Substitutions in a nanobody directed at a cupin domain-containing protein

The target is a cupin domain-containing protein from Candidatus Rokubacteria bacterium.

Target sequence: MRIRVKDHVKLQADRMARIALATTERAQLDLYCVAPGQAQRPHTHGNQDKIYYVLEGQGRFTVGAETQTLEAGDATVARAGVEHGLLNEGAAPLLVLVVVTPPPPHA

Starting nanobody (the binder), numbered sequentially: QVQLQESGGGLVQPGGSLRLSCAASGRTFDNKPMGWFRQAPGKGREFVASITYITLYTDYTDSVKGRFTISRDNAKNTMYLQMNNLKPEDTATYYCARLRIPGPYLTVDNVDHWGQGTQVTVSS

All structures and effects on binding described here come from computation rather than experiment.

Trial 1. Binder Tyr105, a CDR3 residue with no stable target contact, is changed to Gly. Upon this substitution, the complex is predicted to form about as readily, and the starting design remains the baseline. Gly105 makes no contact either, so the ring appears dispensable.

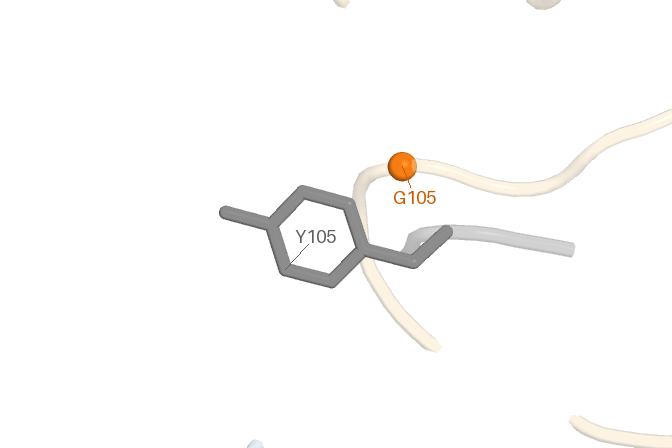
Tyr105 to Gly, with the old side chain in gray and the new residue in orange; target residues, otherwise blue, are too distant to appear. These views use one predicted model apiece and draw its polar contacts as dashes; a bond that most other predictions lack is treated as absent in the text.

Trial 2. Binder Thr28, in CDR1 and off the interface, is changed to Ile. The variant is expected to bind about equally well and is not kept. Ile28 likewise finds no lasting partner on the target.

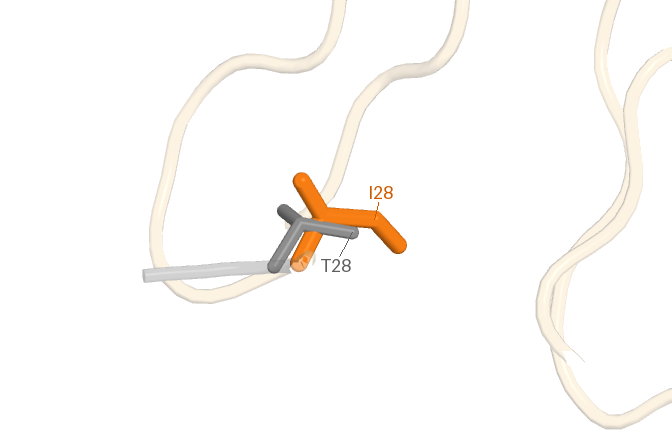
Thr28 to Ile, with no target residue near enough to draw.

Trial 3. Binder Thr55 in CDR2, which hydrogen-bonds through its backbone to target Glu56 and rests against Pro93 and Leu95, is changed to Pro. The prediction classes this mutant as strongly affinity-reducing, and it is dropped. No reliable bound arrangement emerges. Proline lacks an amide hydrogen and restricts the backbone, which probably disrupts the bond to Glu56.

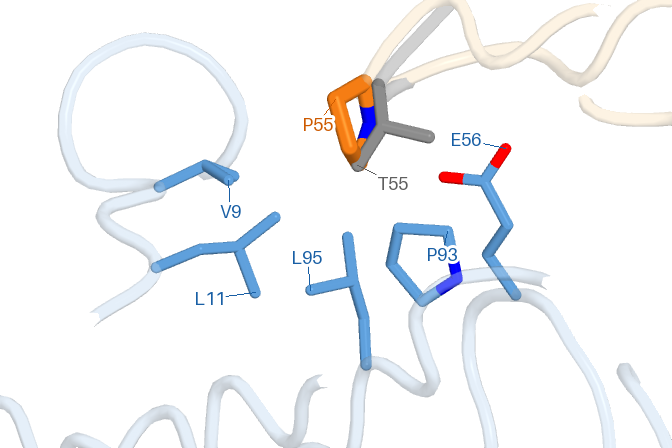
Thr55 to Pro, overlaid on the baseline pose near target Glu56, Pro93 and Leu95.

Trial 4. Binder Tyr53 to Gln in CDR2 is paired with Asn110 to Asp in CDR3. The Tyr53 backbone hydrogen-bonds to target Glu56, while Asn110 has no stable contact. With both substitutions, the modelled complex forms more readily, and this design becomes the baseline. Gln53 bonds to the backbone of target Leu55, and both it and binder Thr55 now pack against Glu56. Asp110 stays off the interface. A closer fit to this target strand may explain the gain, but neither substitution is tested alone.

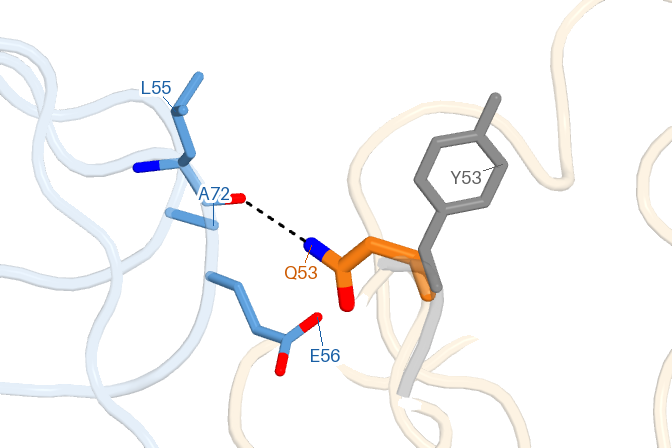
Tyr53 to Gln, beside target Leu55, Glu56 and Ala72.

Trial 5. Binder Ile101 to Thr is combined with Pro102 to Arg, both in CDR3. Ile101 lies against target Glu71, and Pro102 against target Gly57 and Ala92. The variant is predicted to bind far worse and is discarded. It cannot be placed on the target with confidence. Arginine may be too bulky where proline meets two small residues, although the threonine could also be responsible.

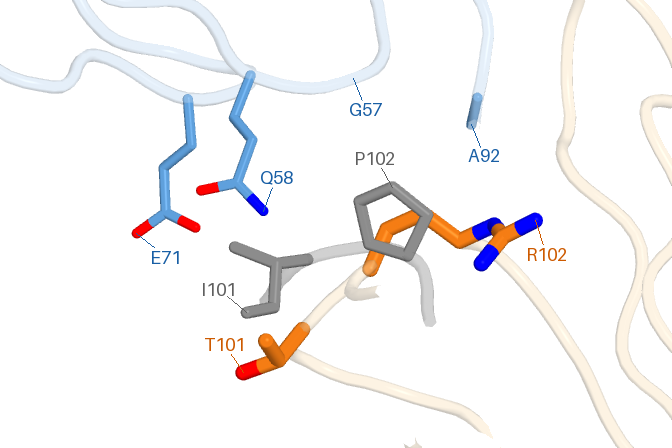
Ile101 to Thr and Pro102 to Arg, with target Gly57, Gln58, Glu71 and Ala92.

Trial 6. Binder Ile101 to Thr is next paired with Pro104 to Ala; the original CDR3 residues touch target Glu71 and Ala91, respectively. This mutant is computed to be strongly affinity-reducing, so the baseline stands. Thr101 only grazes target Gln58, Ala104 has no stable contact, and binder Gln53 trades its packing on target Glu56 for a backbone hydrogen bond. Lost nonpolar contact along CDR3 is a plausible cause, though the share of each substitution is unknown.

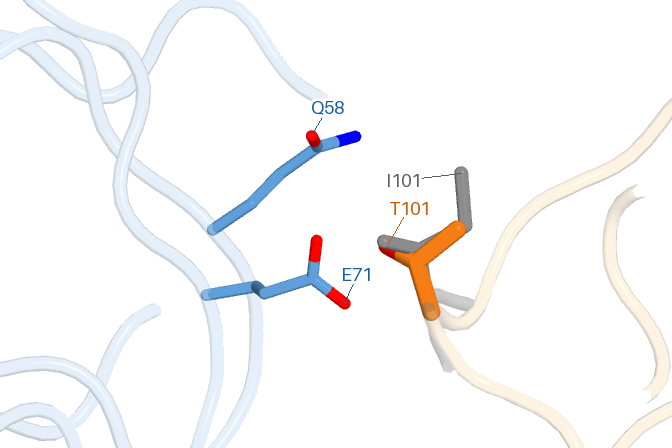
Ile101 to Thr, with target Gln58 and Glu71.

Trial 7. Binder Tyr57 in CDR2 is changed to Arg. The tyrosine covers target loop residues Ala91, Ala92 and Pro93 and hydrogen-bonds to the Ala91 backbone. Upon substitution, the complex is predicted to form less readily, and Tyr57 stays. Arg57 reaches only Ala92 and Pro93, and binder Thr55 and Ile101 lose packing, although binder Lys32 gains a salt bridge to target Glu71. A flexible, charged chain probably suits this nonpolar loop less than a flat ring does.

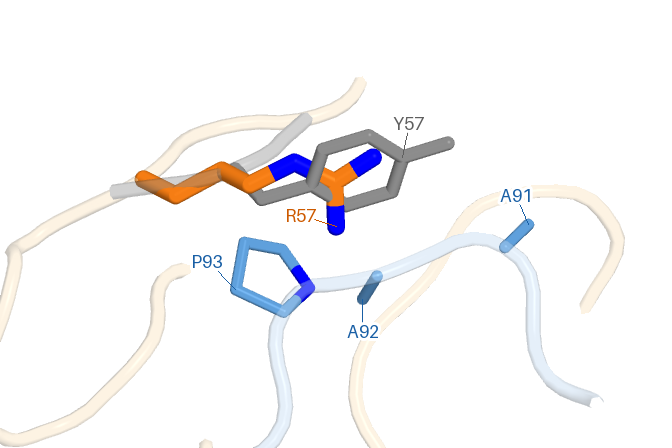
Tyr57 to Arg, with target Ala91, Ala92 and Pro93.

Trial 8. Binder Thr55 is changed to Tyr. In the baseline it bonds to target Glu56 through both backbone and side chain, and packs against Glu56, Pro93 and Leu95. The variant is expected to bind about equally well and is not adopted. Tyr55 keeps the backbone bond and touches target Val9, Leu11 and Pro93. Other contacts shift: target Glu71, for example, gains binder Lys32 and loses Ile101. The new hydrophobic contacts may offset the lost side-chain bond.

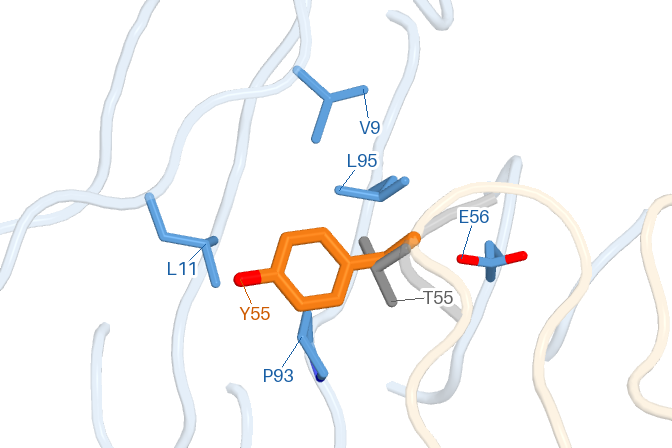
Thr55 to Tyr, with target Val9, Leu11, Glu56, Pro93 and Leu95.

Trial 9. Binder Tyr57, lying across target Ala91 to Pro93, is changed to Ile. The prediction is strongly affinity-reducing, and the baseline is unchanged. Ile57 touches only Pro93, and the bond to Ala91 is gone. Binder Thr52 loses a hydrogen bond to target Glu56 and binder Gln53 rearranges, while Asn31 and Lys32 in CDR1 gain polar contacts. The short, branched side chain seems unable to span the loop.

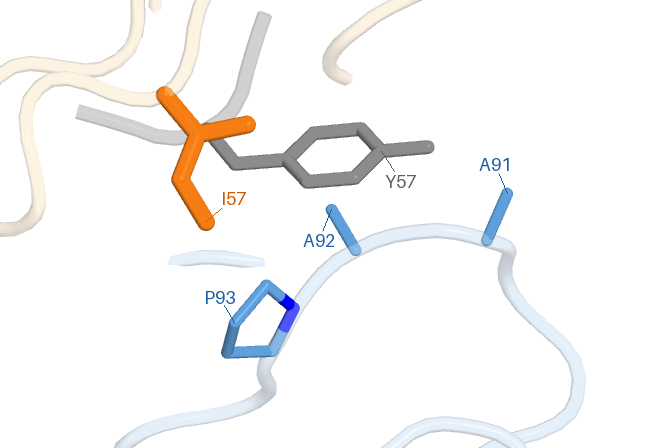
Tyr57 to Ile, with target Ala91, Ala92 and Pro93.

Trial 10. Binder Met34, a CDR1 residue without stable target contact, is changed to Leu. Upon this substitution, the modelled complex forms more readily, and the variant becomes the baseline. Leu34 is also off the interface, but binder Asn31 now packs against target Leu55 and bonds to its backbone, and binder Lys32 forms a salt bridge with target Glu71. Binder Thr52 loses its bond to Glu56, and Gln53 its bond to Leu55 and its packing on Glu56. The effect is presumably indirect, perhaps through internal packing that repositions CDR1.

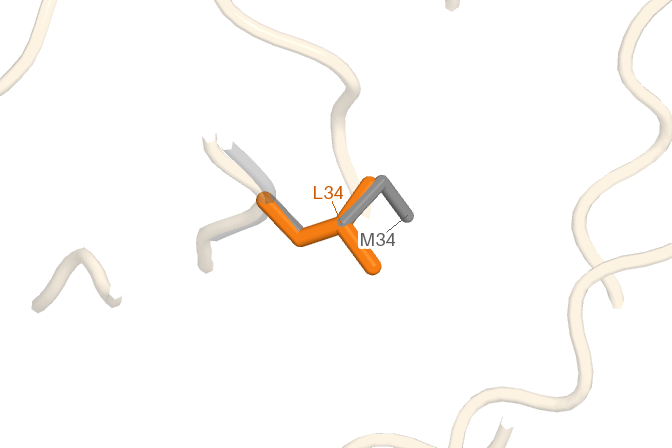
Met34 to Leu, with no target residue near enough to draw.

Trial 11. Binder Asn31 to Lys is combined with Thr55 to Asn. Asn31 bonds to the backbone of target Leu55, while Thr55 bonds to target Glu56 and contacts Pro93 and Leu95. The variant is predicted to bind far worse and is set aside. No dependable model of its complex results. Either substitution might disturb hydrogen bonding to the target strand, but their effects cannot be separated.

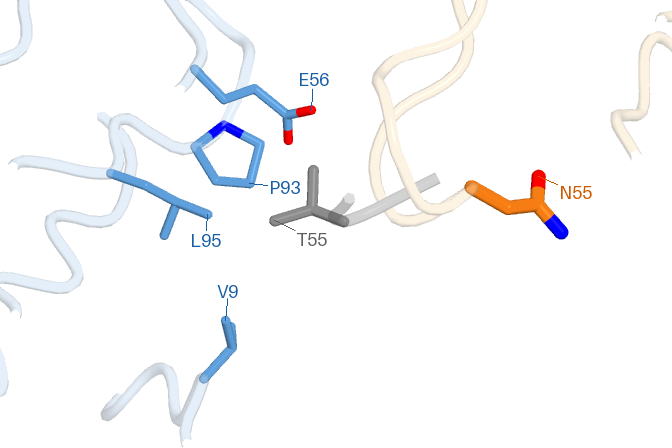
Thr55 to Asn, overlaid on the baseline pose near target Val9, Glu56, Pro93 and Leu95.

Trial 12. Binder Asn31 to Val is combined with Tyr57 to Phe. Asn31 touches and bonds to target Leu55, and Tyr57 now simply packs against target Ala91, Ala92 and Pro93. The mutant is computed to be affinity-reducing and is not kept. Both new residues preserve the packing, but Val31 lacks the hydrogen bond. That loss is a likely cause, though a role for the tyrosine hydroxyl is not excluded.

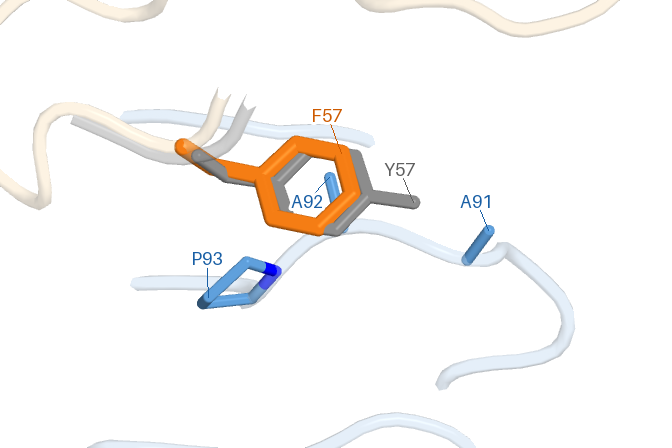
Tyr57 to Phe, with target Ala91, Ala92 and Pro93.

Trial 13. Binder Thr55 to Leu is paired with Arg100 to Ile. Thr55 hydrogen-bonds to target Glu56, and Arg100 in CDR3 packs against target Glu71 and forms a salt bridge with it. Upon these substitutions, the complex is predicted to form far less readily, and both are dropped. Leu55 of the binder contacts target Val9, Pro93 and Leu95 but keeps only the backbone bond to Glu56, while Ile100 scarcely reaches Glu71. Binder Thr52 and Tyr57 regain hydrogen bonds, and Pro102 leaves target Gly57. Because Tyr is tolerated at position 55 without the side-chain bond, the lost salt bridge is a reasonable but unproven explanation.

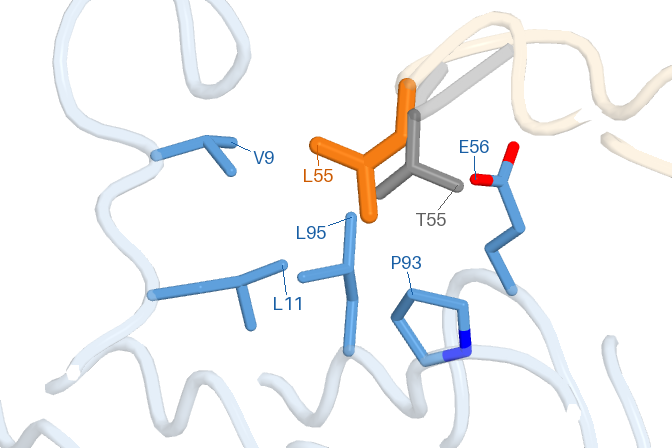
Thr55 to Leu, with target Val9, Leu11, Glu56, Pro93 and Leu95.

Trial 14. Binder Thr28 to Ile is combined with Asp109 to Glu in CDR3; neither original residue steadily touches the target. The variant is expected to bind about equally well, and the baseline stands. Both replacements remain off the interface, and the charge at position 109 is conserved.

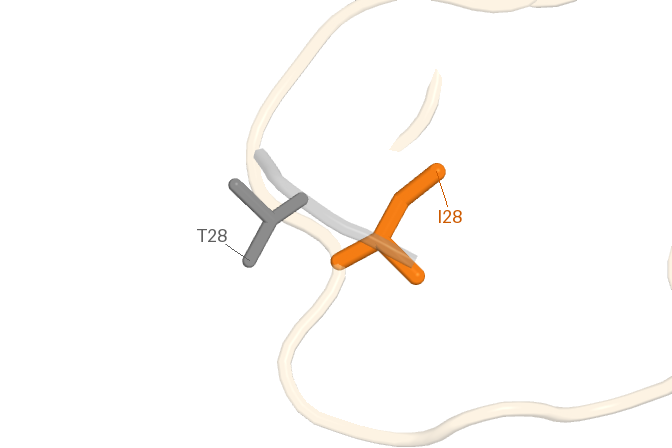
Thr28 to Ile, with no target residue within drawing range.

Trial 15. Binder Thr28 to Ile is combined with Leu56 to Gly in CDR2, again at positions without stable contacts. The prediction classes the mutant as affinity-neutral, and it is not adopted. Neither new residue engages the target, suggesting that binder side chain 56 matters little despite lying between two interface residues.

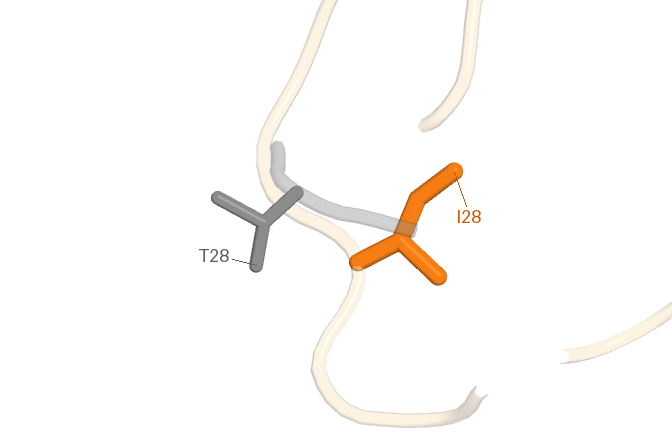
Thr28 to Ile, with the target too distant to appear.

Trial 16. Binder Thr52 in CDR2, which rests against target Glu56, is changed to Ala. Upon this substitution, the modelled complex forms far less readily, and Thr52 is retained. Ala52 still touches Glu56, so the contacts do not explain the loss. Threonine may help hold CDR2 in shape.

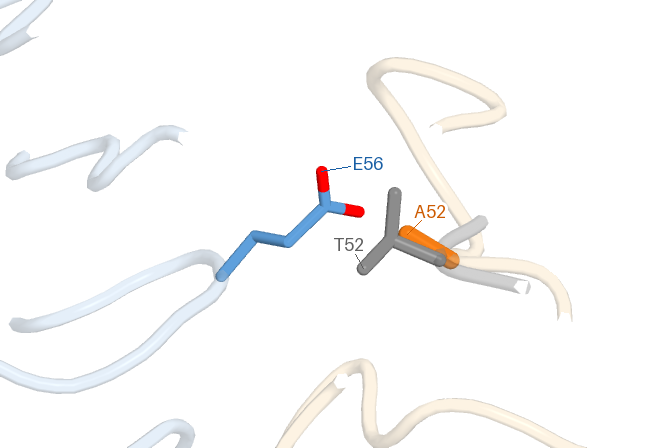
Thr52 to Ala, with target Glu56.

Trial 17. Binder Thr28, still without a stable contact, is changed to Ile alone on the current baseline. The variant is predicted to bind about equally well and is not kept. Ile28 again stays clear of the target, which probably accounts for the result.

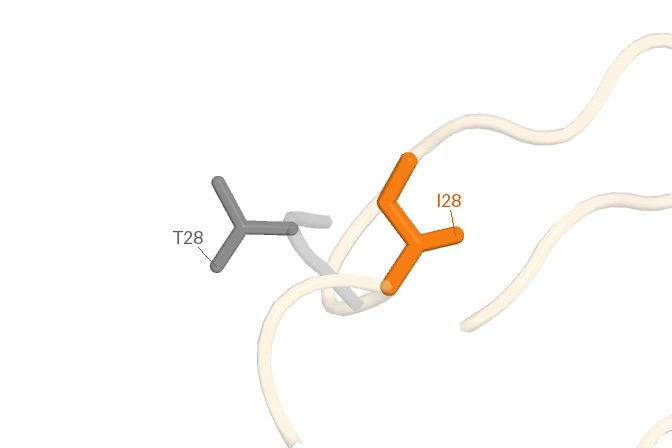
Thr28 to Ile, with no target residue close enough to show.

The best design is that of trial 10, carrying Met34 to Leu, Tyr53 to Gln and Asn110 to Asp. It is predicted to bind far better than the starting nanobody, and its interface is modelled with moderate confidence.

Final sequence: QVQLQESGGGLVQPGGSLRLSCAASGRTFDNKPLGWFRQAPGKGREFVASITQITLYTDYTDSVKGRFTISRDNAKNTMYLQMNNLKPEDTATYYCARLRIPGPYLTVDDVDHWGQGTQVTVSS

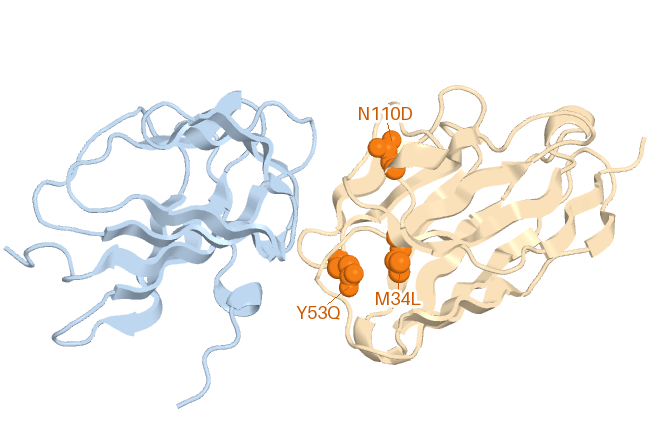
The final complex, with the target in pale blue, the binder in pale orange and the substituted side chains as orange spheres.

The predictions favor a binder whose CDR2 grips target Glu56 through backbone hydrogen bonds from Gln53, Ile54 and Thr55, with Ile54 also packing against target Lys6, Leu55 and Leu95. They prefer Thr over Ala at binder position 52, accept Thr or Tyr at 55, and favor Tyr at 57 to cover the target loop from Ala91 to Pro93. Around this core, they favor Leu at binder position 34 and, on less direct evidence, a hydrogen-bonding Asn31 beside target Leu55, positive Lys32 and Arg100 facing target Glu71, and nonpolar Ile101, Pro102 and Pro104 in CDR3.

They disfavor Pro at binder position 55, Arg or Ile at 57, and combinations that remove the Asn31 hydrogen bond, the Arg100 salt bridge or CDR3 packing. The substitutions tried at binder positions 28, 56, 105 and 109 leave predicted binding about the same.